User: The target is a DUF4129 domain-containing protein from Deinococcus.

Target sequence: RPALAFVRRRALPPDPALLALHDLSTRLRLPRGPGETPTAYAERAAAHSPQQAPLLRDIARRFNALRYGPQASPEELRQLQALVRQVRRTERT

Starting nanobody, numbered sequentially: DVQLVESGGGLVQAGGSLRLSCAASGFTFSNSLMYWGRQAPGKGREWVSGIFPGSGSTAYASSVKGRFTISRDNAKNTLYLQMNNLKPEDTALYYCVKFEDIDLFGDDGDEYYGYWGQGTQVTVSS

In silico complex, binder last:
């Protein structure tokens, strides 16, 4: 039985709201562009996936509220994360 | 075979500057979410700054915002942290971290994992 040193360790969340937005981009296979705001991204994503447009707009609204608003609470973060989990993954073409 | 090797730490007077580097190998650096963490003696680990692939979005802990700048050079597989206006409370072992991008909201919920380097010591004297 090998006695290996594991380098994999528990990580702290770097910025949970940005991490949620990153997960969204992965699910959609639609990367955010340099300097693209969450609102602009959500509109572009809505055009790319029109059936999910209300959900995508809600994600951007909640992200902005978390990042720039006065109510950065754990509950608001959980709501954002839950919405991202509802996003249907884009299939490979 | 993820490898992360930090360098650039040292002893510096308050108000001074240091630039940390992290040489990365064993993975596709340009596709990876990278961040810096730190741990002061006798304290828990603290997230300092992160940089996302693609967008290049950056984020900073409130304690370092405006003083620290994270950057990456994808051609050199290198992560950087420019630390300006250093304070004694910045004294810590600084770690380069590759975030593990496995279903961020899977069964583990809020549990996140990553690969950590050995760290480079930064000591800020008053």
């Amino acid at each position: 039985r090998p006695a290996l040193a594991f380098v994999r360790r528990r990580a702290l969340p770097p910025d949970p709201a940005l991490l949620a937005l990153h997960d969204l981009s992965t699910r959609l296979r639609l990367p955010r562009g340099p300097g693209e705001t969450p609102t602009a991204y959500a509109e572009r994503a809505a055009a790319h996936s029109p059936q999910q447009a209300p959900l995508l707009r809600d994600i951007a609204r909640r992200f902005n509220a978390l990042r720039y608003g006065p109510q950065a609470s754990p509950e608001e973060l959980r709501q954002l994360q839950a919405l991202v989990r509802q996003v249907r993954r884009t299939e490979r073409t | 075979d993820v490898q992360l090797v930090e360098s650039g730490g040292g002893l510096v007077q308050a108000g001074g500057s240091l630039r940390l580097s992290c040489a990365a190998s064993g993975f596709t650096f340009s596709n990876s979410l990278m961040y810096w963490g730190r741990q002061a003696p006798g304290k828990g680990r603290e997230w300092v700054s992160g940089i996302f692939p693609g967008s290049g979005s950056t984020a900073y802990a409130s304690s370092v915002k405006g003083r620290f700048t994270i950057s990456r050079d994808n051609a050199k597989n290198t992560l950087y942290l420019q630390m300006n206006n250093l304070k004694p409370e910045d004294t810590a072992l600084y770690y380069c971290v590759k975030f593990e991008d496995i279903d961020l909201f899977g069964d583990d919920g809020d549990e996140y994992y990553g690969y950590w380097g050995q760290g480079t010591q930064v000591t800020v004297s008053s």

Reply: Every structure and binding outcome here is computed rather than measured.

User: The starting nanobody has no reliable pose to read contacts from. Would swapping in Phe52Trp, Phe105Tyr and Tyr112Lys loosen its predicted grip?

Reply: Yes, its predicted grip loosens. The pose remains uncertain, so contacts cannot explain why.

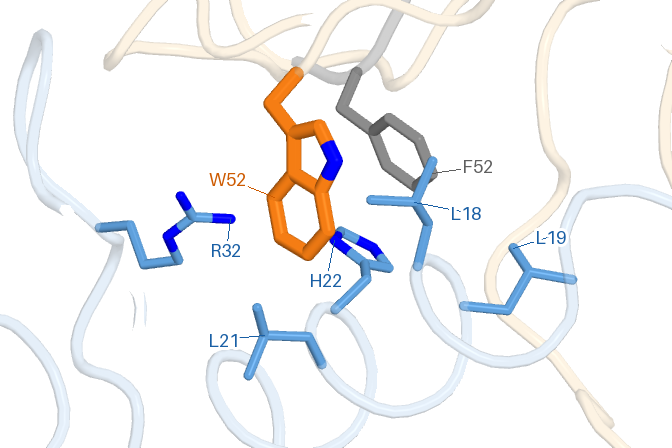
Phe52Trp near target Leu21 and Arg32, with the old side chain gray, the new orange and the target blue. These views use one predicted model apiece and draw its polar contacts as dashes; the text follows the consensus of the predictions, so the two can differ.

User: From the same start, is Phe52Asp, Ser57Phe, Phe105Pro and Tyr113Phe an improvement or a regression?

Reply: A predicted improvement, and the new baseline. In CDR2, Asp52 forms a salt bridge with target Arg32, while Phe57 covers the target's Ala17, Leu18, Leu21 and Pro38. In CDR3, Phe113 lies along target Arg8 to Arg10, and Pro105 makes no lasting contact. Charge pairing and burial of nonpolar surface probably both help.

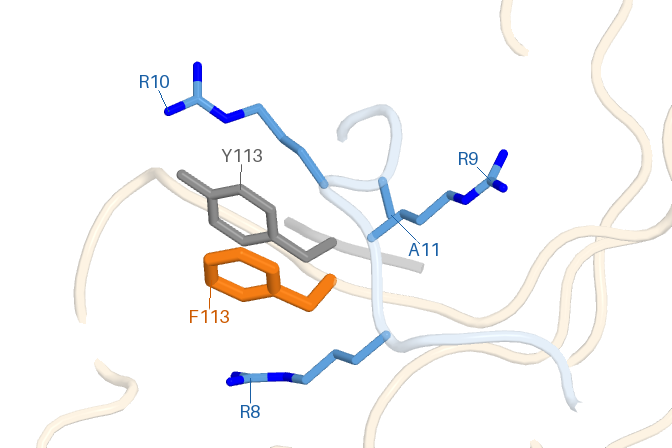
Tyr113Phe beside target Arg8 to Ala11.

User: Ile102 touches target Leu19. Tyr112 meets target Pro13 and Leu19 and hydrogen-bonds to Ala11's backbone. Before ordering Ile102Glu with Tyr112Phe, should I expect binding to suffer?

Reply: Yes, predicted binding suffers, and the pose becomes uncertain. A charge beside leucine may be unwelcome, though the lost hydroxyl could also matter.

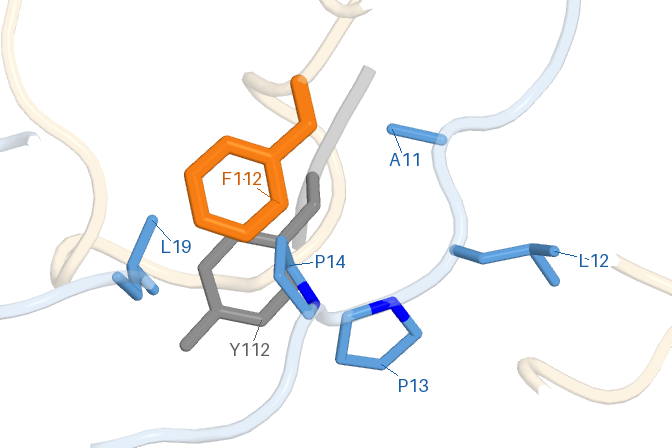
Tyr112Phe near target Ala11, Pro13 and Leu19.

User: Pro53 touches target Arg32, Phe57 covers the Leu18 patch, Phe113 follows target Arg8 to Arg10, and Gly114 hydrogen-bonds to Arg9's backbone. Is Pro53Leu, Phe57Ser, Phe113Tyr and Gly114Ala likely to be harmful?

Reply: Yes, likely very harmful, with no dependable pose. Serine cannot cover that nonpolar patch, and alanine may crowd the backbone pairing.

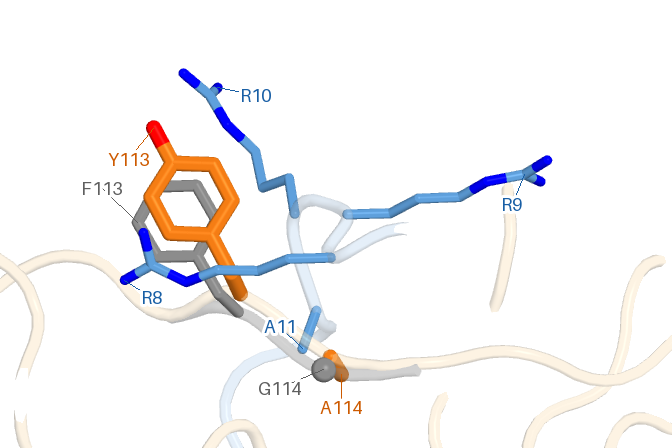
Phe113Tyr and Gly114Ala overlaid on the baseline pose near target Arg8 to Ala11.

User: Phe99 contacts target Pro14, Leu19 and His22, Leu104 has no regular partner, and Phe113 lines the target's arginines. Would Phe99Tyr, Leu104Arg and Phe113Leu weaken the modelled hold?

Reply: Yes, the modelled hold weakens and the pose is unresolved. Leucine may offer those arginines less surface than a ring, and the arginine-rich target may repel Arg104.

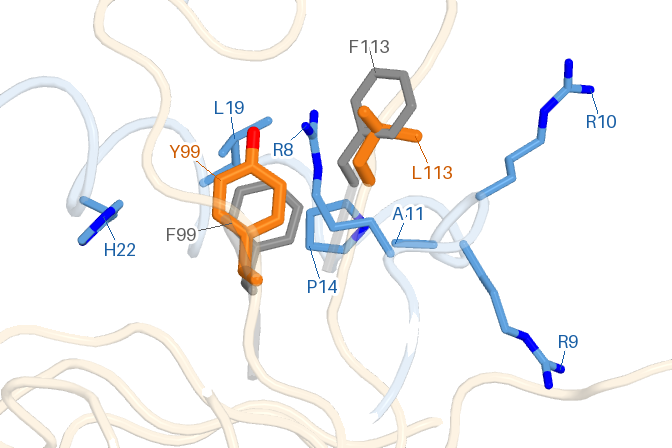
Phe99Tyr and Phe113Leu near target Arg8 to Ala11, Pro14, Leu19 and His22.

User: Leu33, in CDR1, rests against target Leu18 and His22, Leu104 is free, and Gly114 pairs with target Arg9. Is Leu33Tyr, Leu104Asp and Gly114Asp a step forward or back?

Reply: A large predicted step back, leaving no trustworthy pose. Aspartate might seem suited to the nearby arginines, but position 114 may lack room for a side chain. Tyr33 could also be too bulky.

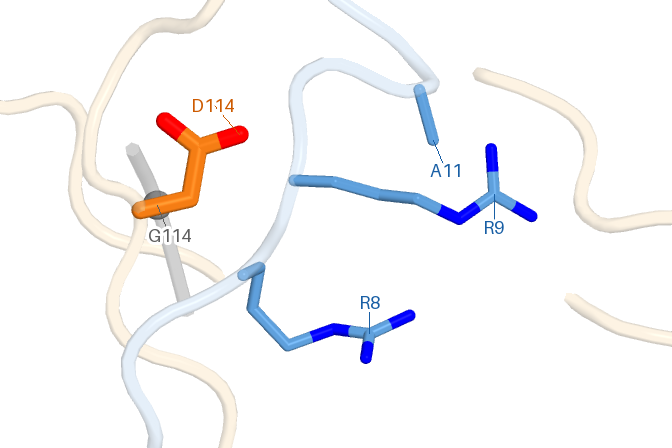
Gly114Asp near target Arg8, Arg9 and Ala11.

User: Gly56 grazes target Glu36 and Pro38, and Asp103 forms salt bridges with target Arg29, Arg89 and Arg92. Leu33 and Gly114 sit as before. Would Leu33Ser, Gly56Leu, Asp103Tyr and Gly114Ser hurt binding?

Reply: Yes, predicted binding suffers badly, and no clear pose emerges. Lost charge pairing, less coverage of target Leu18 and a disturbed backbone at binder position 114 are all plausible causes.

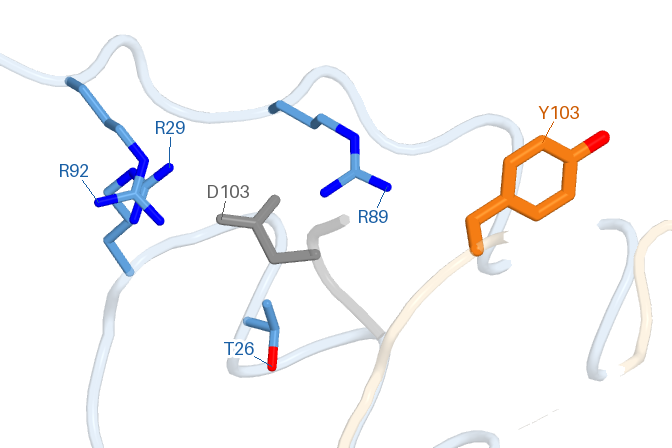
Asp103Tyr overlaid on the baseline pose near target Arg29, Arg89 and Arg92.

User: Ser55 brushes target Gly35, Phe99 meets target Pro14, Leu19 and His22, and Glu100 pairs with target Arg8. Is Ser55Gly, Phe99Tyr and Glu100Asp likely to do harm?

Reply: No, it is likely beneficial and becomes the baseline. Tyr99 touches target Ala11 and Pro14 and hydrogen-bonds to Leu12's backbone. Asp100 keeps the salt bridge, while Gly55 has no steady partner. The added hydrogen bond may help, which would suggest that the earlier Phe99Tyr variant suffered from its other swaps.

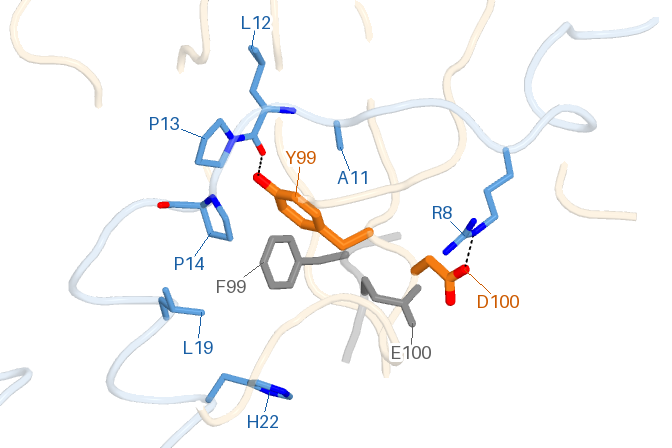
Phe99Tyr and Glu100Asp near target Arg8, Leu12 and Pro14.

User: Pro53 now has no stable contact, and Ala59 sits against target Asp15 and Leu18. Would Pro53Trp with Ala59Phe lose grip?

Reply: Yes, the predicted grip loosens sharply and the pose becomes unreliable. Phenylalanine may not fit where alanine does, and proline may be shaping CDR2.

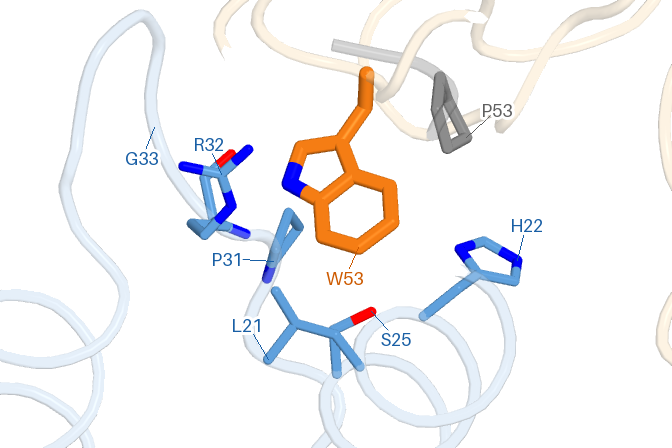
Pro53Trp near target Leu21, His22 and Arg32.

User: With Pro53 still free and Asp100 paired with target Arg8, is Pro53Leu plus Asp100Glu an improvement or a regression?

Reply: A large predicted regression, without a settled pose. Glutamate paired with target Arg8 in the previous baseline, so suspicion falls mainly on losing proline's backbone constraint.

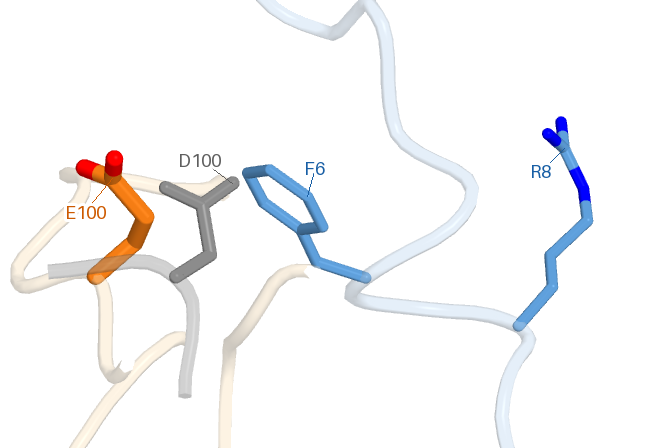
Asp100Glu near target Phe6 and Arg8.

User: Asp52 pairs with target Arg32, and Asp103 now with Arg8. Phe57 covers its patch plus target Phe63, and Leu104 touches target His22. Before I order Asp52Asn, Phe57Tyr, Asp103Met and Leu104Phe, does that hurt binding?

Reply: Yes, modelled binding drops steeply, with no convincing pose. Neutralizing both aspartates rules out their salt bridges, and Tyr57 may push a hydroxyl into nonpolar surroundings.

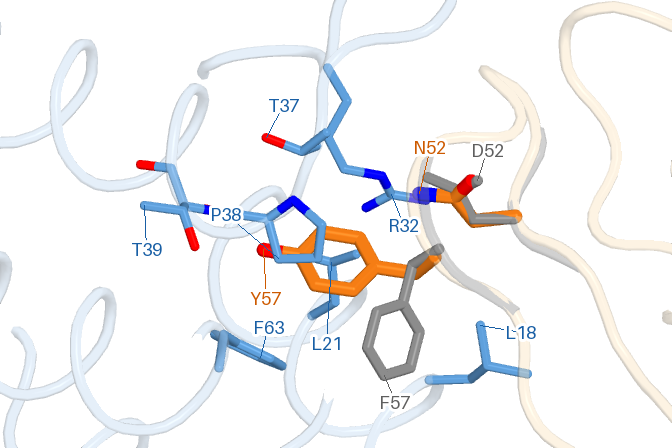
Phe57Tyr and Asp52Asn overlaid on the baseline pose near target Leu18, Arg32 and Phe63.

User: Gly106 has no regular contact, Tyr112 lies against target Ala11, Pro13 and Pro14, and Gly114 bonds to target Arg9. Is Gly106Gln, Tyr112Arg and Gly114Ser likely to be damaging?

Reply: Yes, likely very damaging, and the binder's placement becomes uncertain. Arginine probably suits the target's prolines less than an aromatic ring does, and Gly114 is again replaced.

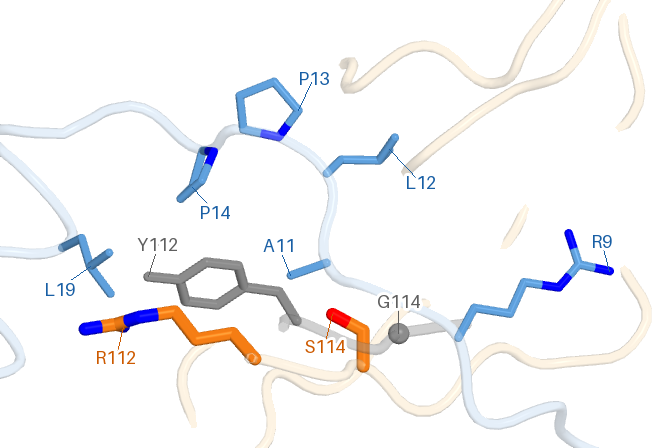
Tyr112Arg and Gly114Ser near target Arg9, Ala11, Pro13 and Pro14.

User: Asp101 has no lasting partner, and Leu104 touches target His22. Would Asp101Phe with Leu104Asp loosen the grip?

Reply: No, the predicted grip tightens, making this the baseline. Phe101 settles against target Leu19 and His22, and Asp104 forms a salt bridge with target Arg89. The pair seems to put a ring on exposed helix surface and an acid near positive charge. Leu104Asp's earlier setback may therefore reflect its companions.

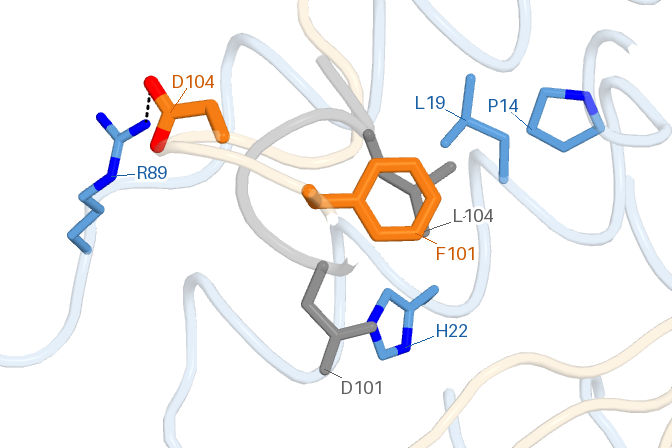
Leu104Asp and Asp101Phe near target Leu19, His22 and Arg89, with the previous binder overlaid on the variant's pose.

User: Gly50 skims target Leu18, Asp100 pairs with target Arg8, and Pro105 now meets target His22, Asp23 and Thr26. Is Gly50Arg, Asp100Ile and Pro105Leu a gain or a loss?

Reply: A large predicted loss, with no credible pose. Isoleucine cannot form the salt bridge, Arg50 may crowd target Leu18, and losing proline could reshape CDR3.

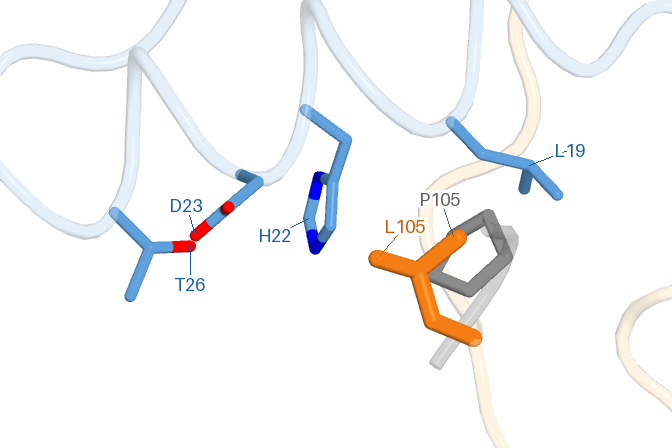
Pro105Leu near target His22, Asp23 and Thr26.

User: Ile102 only grazes target Arg8, Gly106's backbone hydrogen-bonds to target Arg85, and Gly109 is free. If I order Ile102Ser, Gly106Asp and Gly109Ser, should I expect weaker binding?

Reply: No, predicted binding improves, and this becomes the baseline. None of the new residues holds a steady contact, and Pro105 leaves target His22 and Asp23, so contacts don't explain the gain. Extra negative charge or a less flexible loop might contribute.

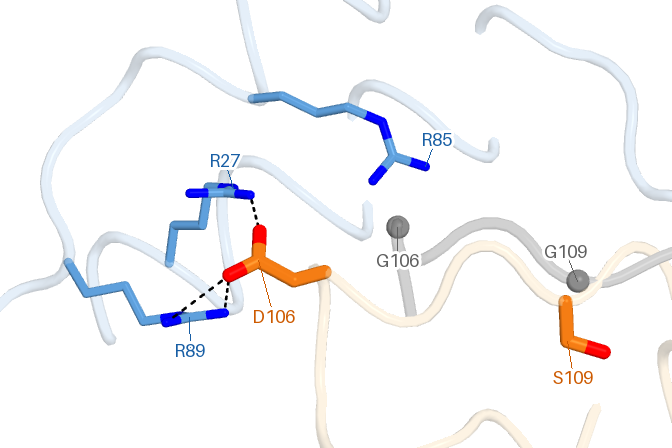
Gly106Asp and Gly109Ser near target Arg27, Arg85 and Arg89, with the previous binder overlaid on the variant's pose.

User: Gly54 and Gly114 make backbone hydrogen bonds with target Gly35 and Arg9 respectively, and Tyr115 lies along target Phe6 to Arg8. Is Gly54Lys, Gly114Asn and Tyr115His likely to be harmful?

Reply: Yes, likely severely so, and the pose is left in doubt. Both glycines may be needed for close backbone approach, and histidine offers less nonpolar surface than tyrosine.

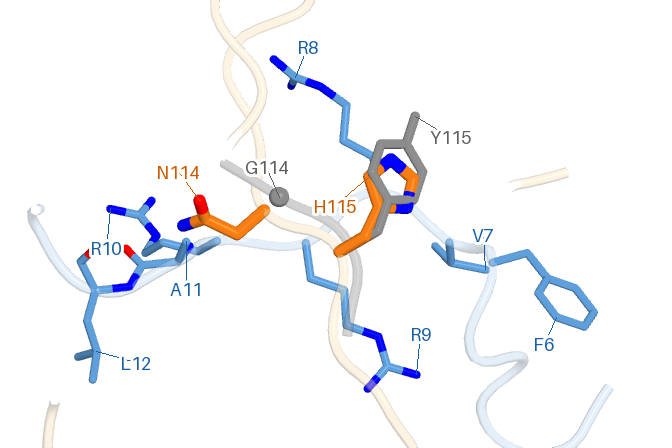
Gly114Asn and Tyr115His overlaid on the baseline pose near target Phe6 to Leu12.

User: Met34 and Asp106 have no steady contacts, while Phe57 covers target Ala17, Leu18, Leu21 and Pro38. Would Met34Glu, Phe57Ser and Asp106Leu lose grip?

Reply: Yes, the predicted grip loosens greatly. Ser57 hydrogen-bonds to target Arg32 but leaves the nonpolar patch, and the binder's Trp47 and Asp52 lose target Leu18 and Leu21 respectively. That bond is probably poor compensation. Glu34 and Leu106 find no partners, though a charge at the usually buried position 34 could disturb the fold.

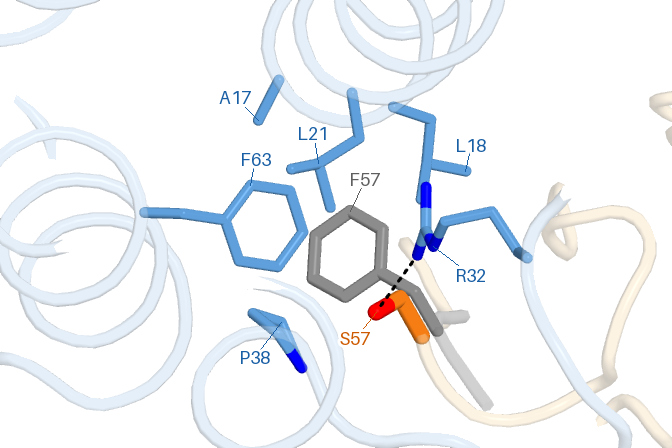
Phe57Ser near target Leu18, Leu21, Arg32 and Pro38.

User: Which design comes out best?

Reply: The baseline that gained Ile102Ser, Gly106Asp and Gly109Ser. Its predicted binding is far better than the start's, and its interface is modelled with moderate confidence.

Its sequence is: DVQLVESGGGLVQAGGSLRLSCAASGFTFSNSLMYWGRQAPGKGREWVSGIDPGGGFTAYASSVKGRFTISRDNAKNTLYLQMNNLKPEDTALYYCVKYDFSDDPDDDSDEYFGYWGQGTQVTVSS

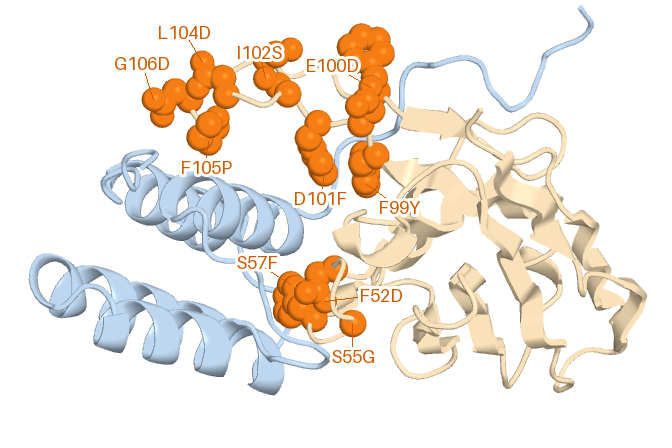
The final complex, with the target pale blue, the binder pale orange and side chains that differ from the start as orange spheres.

User: What does this target want from a binder?

Reply: Swaps always come in groups, so individual roles are inferred. The predictions favor a CDR3 that runs along target Phe6 to Pro14, with backbone hydrogen bonds from Tyr112 and Gly114 and aromatic rings at binder positions 112, 113 and 115. The binder's Tyr35 and Tyr99 add hydrogen bonds to target Leu12's backbone.

On the target helix around Leu18, they favor nonpolar coverage from Leu33, Trp47, Phe57 and Phe101, with a small residue at binder position 59. Acids suit the target's arginines: Asp52 pairs with Arg32, Asp100 with Arg8 and Glu111 with Arg10. Asp104's salt bridge does not persist in the final model.

The predictions disfavor variants that replace Gly114 or Pro53, put serine at binder position 57, neutralize paired aspartates or add positive charge.